Nanobody variants against a Peronosporaceae G domain-containing protein

A methionine on a helix near the target's C-terminus is the landmark of this site, offering a flexible, nonpolar side chain among acidic and amide-bearing neighbours. The target is a G domain-containing protein from Peronosporaceae, and the binder is a 116-residue nanobody. Structures and outcomes alike come from computation, with no assay behind any verdict.

Target sequence: MVTSVAQCTATQNYLFMGNPGTGKSTLINCLVRKAVFQSGVCFGGGLTEHFQKLTHENIQYMDTPGLADRKLKDKAAAAITEALRQTGQYKLFFLVRLENGRVVSDDLATIEIVLKSIELDDVPFTIIINNVKKRQYSNIMEKGTDFLKVVALINSIKYTTPHIVFIPVISELDEEDNVVTDLPGDVESFIRFEAPVCEISPQLVKPIKIEDFNKISEALREIQEQLLLDNAAMERQVAELTNKSGTFERQPNDSNNDVAMLSP

Starting nanobody: EVQLVESGGGLVQPGRSLTLSCAASGFSIENIVMGWYRQAPGKQRELVAAILLGVTNYADSVKGRFTISRDNAKNSIYLQMNSLRPEDTALYYCAASFKESEFNYWGQGTQVTVSS

Predicted starting complex, target first:
């Protein structure tokens, strides 16, 4: 009883980090929907250009510019450092995109370079994979092949977490940026009650070495590209062997219209 | 020639252990999703376990009892089956996923029978 009451009164920092296109501000607004209704203040639906903070019921919701924005990267680095120095307990959320079934390398690089700037071992964090298309979401939630591929790519970064949350595309939010709706209940419950918490002393937070960002991102992109190339090459090789095994009458070299000539 | 060859099946008493092996040839398993399926008589084929690099997944019915592993040097995957039950009786297939979102290449299978 006492412990629950103490937790409800403690100030917590929810720090959301993500590049343009991750849906970060929309996600935050969905979490603070009651505060938006009462205060008339909300995070904008456009590009985040500055460190922003909204406090509601002892939770500080913090939003920062993305590190992949060429014009804003130095501001983003400074904003993230400032956000990490806001004394107290932190829940760290990194938003990561899937594009064409691939994890966006800039979003992974953001995780690596931010956590590198914190002089603490084993900083807990959560990865939020937003806007997952419906077919892929079903495969992921059934822990199919797409789940394994996404998790394997995430594990290519230096830092690991067991806390990976998937959010499907929500039609209302996807079509109208200023619409606020409920998140899936299990996602909201995780963010509020289950996401890991740590205390970060401001003096342990170093400046982000933003000059390393592009090298980190390119290395991660190359890993994903090699995986894709290996799979595509193998698919072709298997298809070629199957085709030779299934030949009924003629060599593949005569293959132009041979299928239509399966008279024998 | 691309082949998946399973071995290690057999008759075993309940509560005992068995290790299945799958040797792949004609391709490298390193960046391919590999898995084990099983099919009991009169039932549909079901996923038992899958692995890509260091990431694994298990059917709920075998979680905690079965362990999938890979050895890239031997180009093989394994299924360690502990605490075997009669309901684990099935033909076990090694599988590879060369297509997006599905397993599309299969071995011939190895029979596992769990009975007194």
């Amino acid at each position: 009883m006492v412990t629950s009451v103490a937790q409800c009164t403690a100030t917590q920092n929810y720090l959301f980090m993500g590049n343009p296109g991750t849906g970060k501000s929309t996600l935050i607004n969905c979490l603070v929907r009651k505060a938006v209704f009462q205060s008339g203040v909300c995070f904008g639906g456009g590009l985040t250009e500055h460190f922003q903070k909204l406090t509601h019921e002892n939770i500080q919701y913090m939003d920062t510019p993305g590190l992949a924005d060429r014009k804003l990267k130095d501001k983003a680095a400074a904003a993230i450092t400032e956000a990490l120095r806001q004394t107290g307990q932190y829940k760290l959320f990194f938003l990561v995109r899937l594009e064409n079934g691939r994890v966006v390398s800039d979003d992974l690089a953001t995780i690596e370079i931010v956590l590198k700037s914190i002089e603490l071992d084993d900083v807990p964090f959560t990865i939020i994979i937003n806007n997952v298309k419906k077919r892929q979401y079903s495969n992921i939630m059934e822990k199919g092949t797409d789940f394994l591929k996404v998790v394997a790519l995430i594990n290519s970064i230096k830092y690991t977490t067991p806390h990976i949350v998937f959010i499907p595309v929500i039609s209302e939010l996807d079509e109208e940026d200023n619409v606020v709706t409920d998140l899936p209940g299990d996602v909201e419950s995780f963010i509020r009650f289950e996401a890991p918490v740590c205390e970060i002393s401001p003096q342990l937070v170093k400046p982000i070495k933003i000059e390393d960002f592009n090298k980190i991102s390119e290395a991660l992109r190359e890993i994903q590209e090699q995986l894709l190339l290996d799979n595509a090459a193998m698919e072709r090789q298997v298809a070629e062997l199957t085709n030779k095994s299934g030949t009924f009458e003629r060599q593949p070299n005569d293959s132009n219209n041979d299928v239509a000539m399966l008279s024998p | 020639e691309v082949q998946l060859v399973e071995s290690g099946g057999g008759l075993v008493q309940p509560g005992r252990s068995l290790t299945l092996s799958c040797a792949a040839s004609g391709f490298s398993i390193e960046n391919i999703v590999m898995g084990w399926y099983r099919q009991a008589p009169g039932k549909q084929r079901e996923l038992v376990a899958a692995i890509l690099l260091g990431v694994t997944n298990y059917a709920d019915s075998v979680k905690g009892r079965f362990t999938i592993s890979r050895d890239n040097a031997k180009n093989s995957i394994y299924l360690q089956m502990n605490s075997l039950r009669p309901e684990d009786t099935a033909l076990y297939y090694c599988a590879a996923s060369f297509k997006e979102s599905e397993f599309n290449y299969w071995g011939q299978g190895t029979q596992v029978t769990v009975s007194s």

Numbering is sequential along each chain and follows no antibody scheme. At the start, CDR1 and part of CDR3 lie against the target helix carrying that methionine, M234, while CDR2 and other CDR3 residues meet a second stretch, from K143 to A152. All edits are in the nanobody. Each variant is made from and compared with the working design, the best so far.

S28E, in CDR1, leaves predicted binding essentially unchanged. Serine and glutamate both only graze target M234, so the added charge seems to find little to do, although the pose shifts. The working design keeps S28.

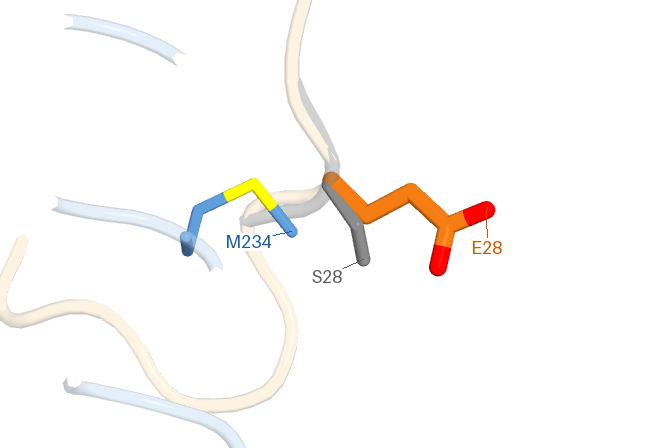
S28E beside target M234, with the old side chain in gray, the new one in orange and the target's residues in blue. These views use one predicted model apiece and draw its polar contacts as dashes; the text counts only contacts that most of the models share.

N31R with F98R is predicted to diminish binding greatly. In CDR1, N31 rests on target L227 and hydrogen-bonds to D230 and, through its backbone, N231. In CDR3, F98 lies against target M234, E235 and V238. The variant cannot be placed reliably. Long, charged arginines may suit neither setting, but their effects cannot be separated.

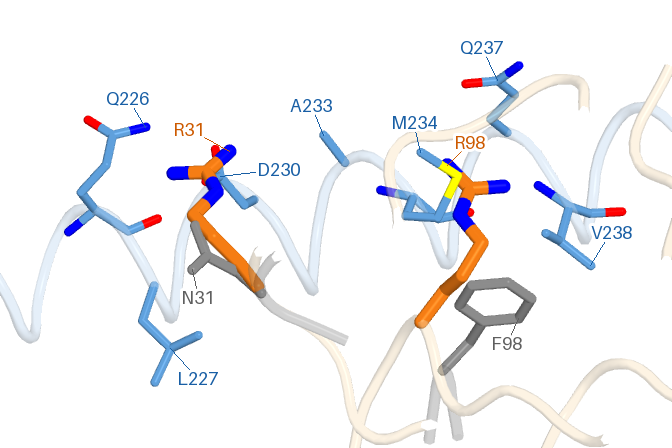
N31R and F98R laid onto the earlier pose, near target L227, D230, M234 and V238.

F103D is expected to hurt badly. The CDR3 phenylalanine leans on target T145, and with aspartate no dependable complex emerges. The edit probably removes nonpolar cover from the threonine and brings a charge that is costly to bury.

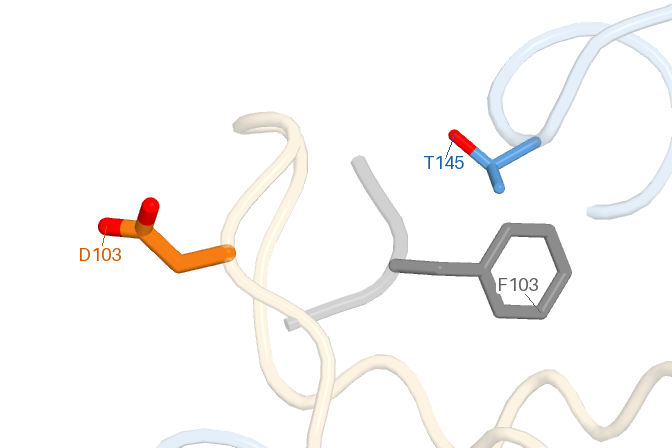
F103D laid onto the earlier pose, beside target T145.

With S28K and F103Q together, predicted binding is sharply reduced. S28 only brushes target M234, whereas F103 covers T145, and the new side chains have no trustworthy placement. Loss of the ring is the likelier cause, given F103D, though the lysine may contribute.

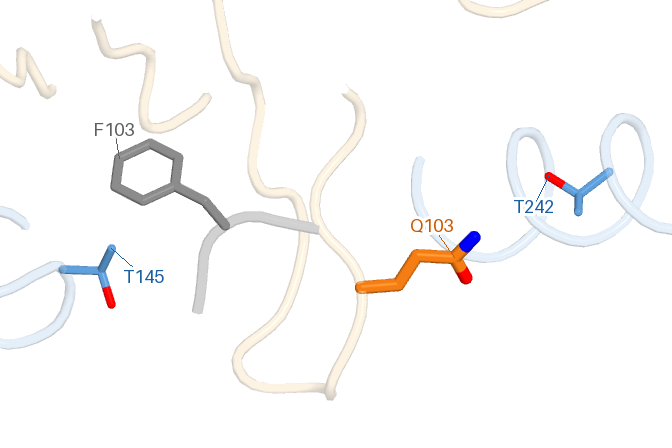
F103Q laid onto the earlier pose, with target T145 and T242.

G54D, in CDR2, is predicted to be very harmful. G54 has no consistent target contact and the variant's pose is uncertain, so contacts do not explain the result. The loop may need a backbone shape that glycine adopts more easily.

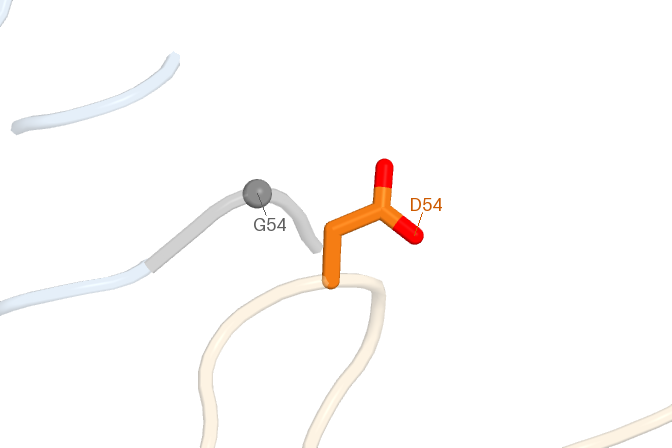
G54D, with no target residue near enough to be drawn.

Combining F98M and K99Y in CDR3 greatly reduces predicted binding. The first edit takes the ring away from target M234, E235 and V238, and the second replaces a lysine that skims target K149 and E235. No reliable pose results. A flexible methionine may cover the helix poorly, or the tyrosine may disturb the loop.

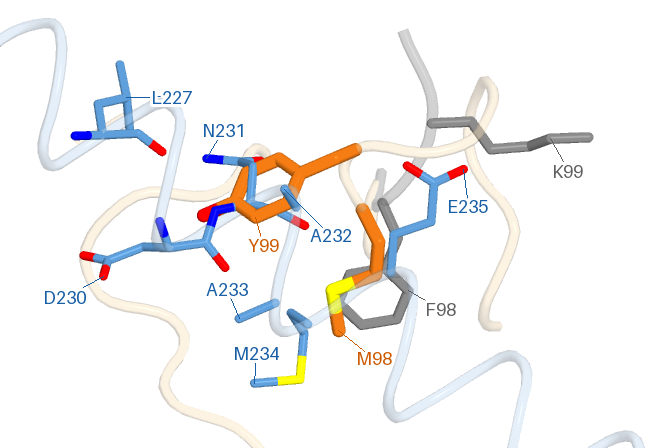
F98M and K99Y laid onto the earlier pose, near target N231, M234 and E235.

F27L plus I32Y, both in CDR1, is expected to hurt severely. Beforehand, F27 lightly touches target M234 and I32 sits firmly against it. Afterwards, the nanobody's position is unclear. Shrinking one side chain while enlarging the other may spoil the fit around the methionine.

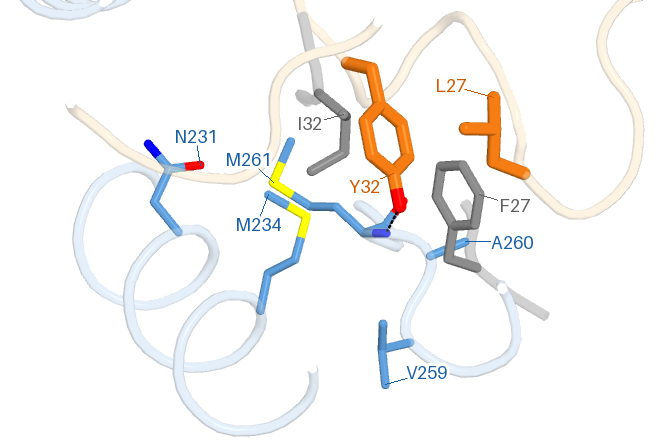
F27L and I32Y with target N231, M234 and V259 to M261.

L53G is predicted to diminish binding. This CDR2 leucine makes only glancing contact with target A152, and the glycine variant cannot be positioned with confidence. So light a contact explains little, but glycine may loosen the loop. The starting nanobody remains the working design.

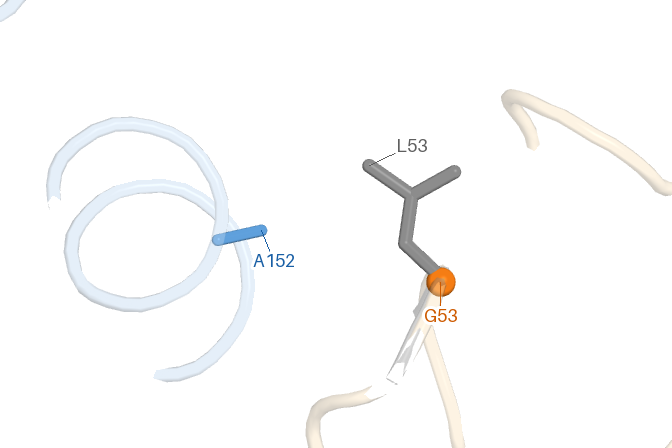
L53G laid onto the earlier pose, beside target A152.

N57S with S101G improves predicted binding. In CDR2, S57 keeps the asparagine's contact with target K143, including the hydrogen bond to its backbone, and also meets F147. In CDR3, S101 gives up a hydrogen bond to target D146, and G101 lies loosely by N139, T145 and D146 in a shifted pose. Smaller residues may let the loops settle better, though neither edit can be credited alone. Both enter the working design.

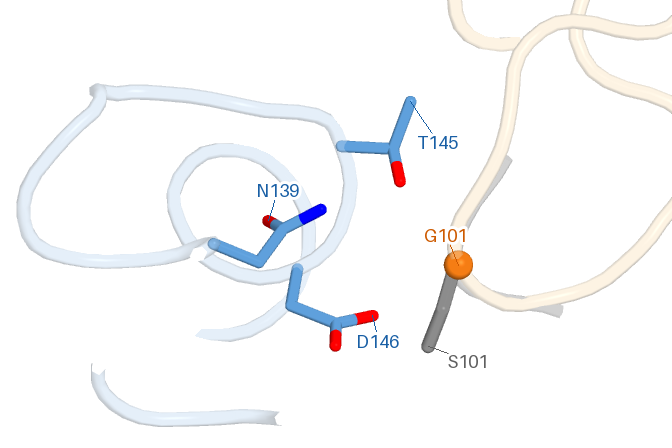
S101G near target N139, T145 and D146, with the old binder laid onto the new pose.

I32N together with G101Y is predicted to be highly harmful, and leaves no credible pose. Asparagine puts a polar group where I32 meets target M234, while tyrosine adds bulk where G101 skirts target N139, T145 and D146. Either could be responsible, and neither is kept.

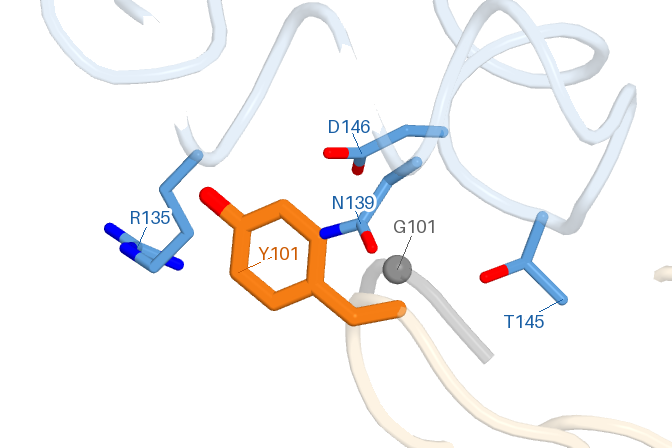
G101Y with target R135, N139, T145 and D146.

F98L reduces predicted binding. Phenylalanine spans target M234, E235 and V238, but leucine retains only V238. The pose shifts, and nanobody E102 loses its backbone hydrogen bond to target T145. Nonpolar character alone seems insufficient here without the breadth of a ring.

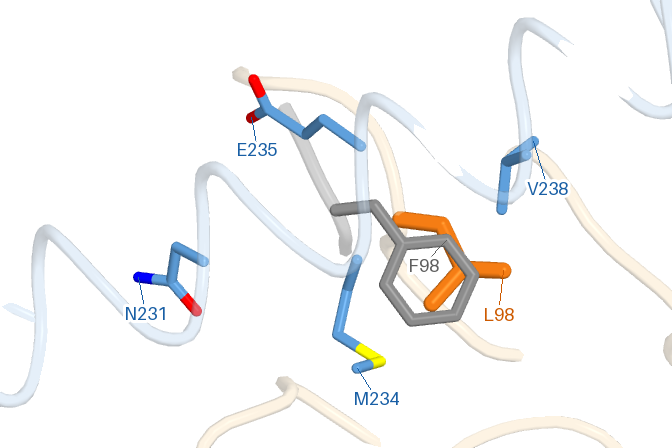
F98L with target N231, M234, E235 and V238.

E100Q, in CDR3, is expected to hurt. Glutamate just reaches target K149, while glutamine makes faint contacts with the target's G101, Q136, D146 and K149. As the pose moves, nanobody S57 loses target F147. The negative charge may be useful near the lysine, though such light contacts leave this uncertain.

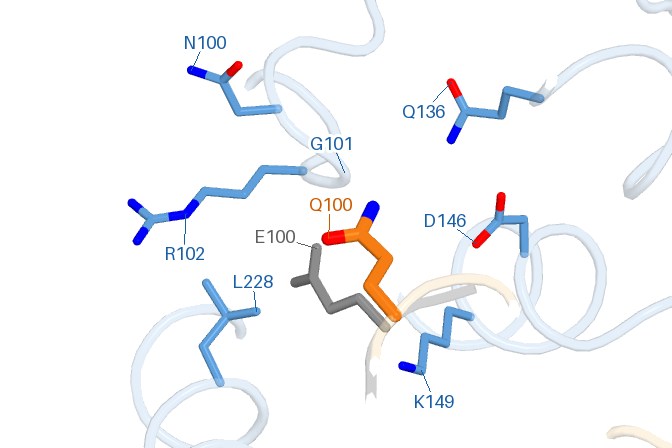
E100Q among target residues including G101, Q136, D146 and K149.

With S57D, predicted binding falls steeply. Serine hydrogen-bonds to the backbone of target K143 and nestles against K143 and F147, whereas the aspartate variant has no dependable placement. Serine and asparagine are both neutral and can donate a side-chain hydrogen bond. Charged aspartate cannot, which may outweigh any attraction to the lysine.

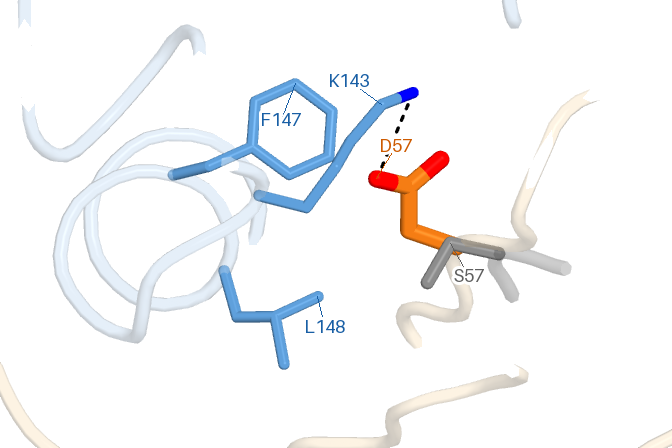
S57D with target K143, F147 and L148.

F27L on its own is predicted to be very harmful. In the working design this CDR1 ring presses on target M234, and with leucine the complex becomes uncertain. Aromatic rings often pair well with methionine, which may be what leucine lacks. This edit could also account for the earlier result with I32Y.

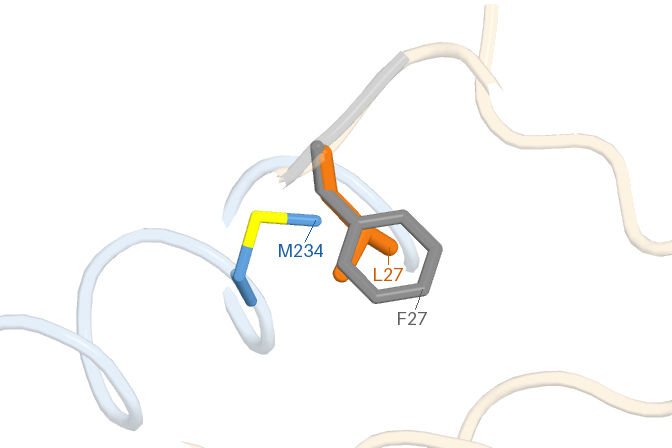
F27L laid onto the earlier pose, beside target M234.

F98W is predicted to boost binding. Tryptophan keeps the contacts with target M234, E235 and V238 and extends to N231. In the shifted pose, nanobody V2 reaches M234 and nanobody G101 gains backbone hydrogen bonds to target T145 and D146, although S57 loses target F147. The larger ring appears to cover more helix and seat CDR3 better. W98 joins the working design.

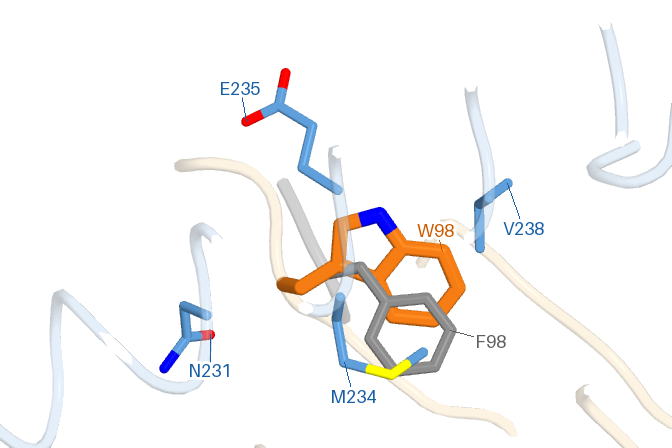
F98W with target N231, M234, E235 and V238.

T56M paired with W98N diminishes predicted binding. Position 56, in CDR2, only grazes target L148 with either side chain. N98 keeps target E235 but gives up N231, M234 and V238. The nanobody also loses V2's contact with M234 and the backbone hydrogen bonds from its G101 and E102 to target D146 and T145, respectively. The contacts point to the missing ring, though the edits are not tested apart. Neither is kept.

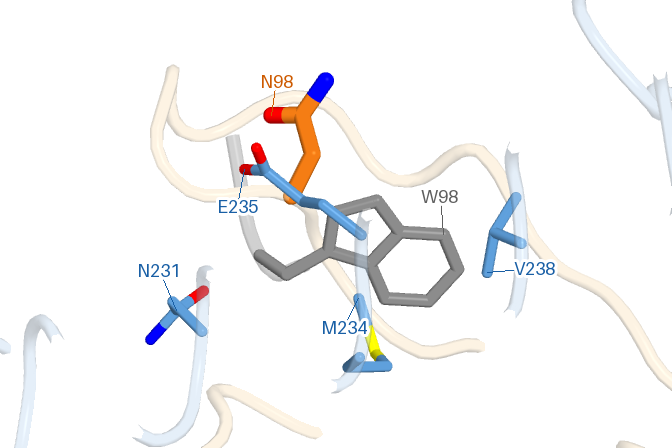
W98N with target N231, M234, E235 and V238.

The best design overall carries N57S, F98W and S101G. Its predicted binding is greatly improved over the start, and its modelled interface is moderately confident.

Final nanobody: EVQLVESGGGLVQPGRSLTLSCAASGFSIENIVMGWYRQAPGKQRELVAAILLGVTSYADSVKGRFTISRDNAKNSIYLQMNSLRPEDTALYYCAASWKEGEFNYWGQGTQVTVSS

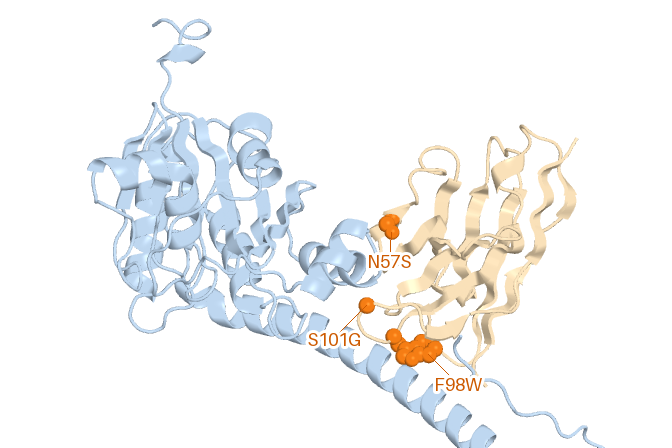
The whole final complex, with the target in pale blue, the binder in pale orange and the side chains that differ from the start as orange spheres.

The predictions favor a binder that surrounds target M234 with aromatic and other nonpolar side chains. At nanobody position 98, tryptophan is preferred to phenylalanine, and phenylalanine to leucine. F27, I32 and V2 complete that cluster, while N31 hydrogen-bonds to target D230 and N231 alongside it.

On the second stretch, the favored design sets F103 against target T145, and nonpolar V33, L52 and V55 along the helix from T145 to A152, though these aliphatic residues are not varied. It has a small, neutral hydrogen-bond donor at 57 for the backbone of target K143. Glycine at 101 makes backbone hydrogen bonds to target N139, T145 and D146, and glutamate at 100 forms a salt bridge with target R135 in the final model. The predictions argue against giving up the rings at 27, 98 or 103, placing aspartate at 54, 57 or 103, trimming L53 to glycine, or exchanging E100 for neutral glutamine.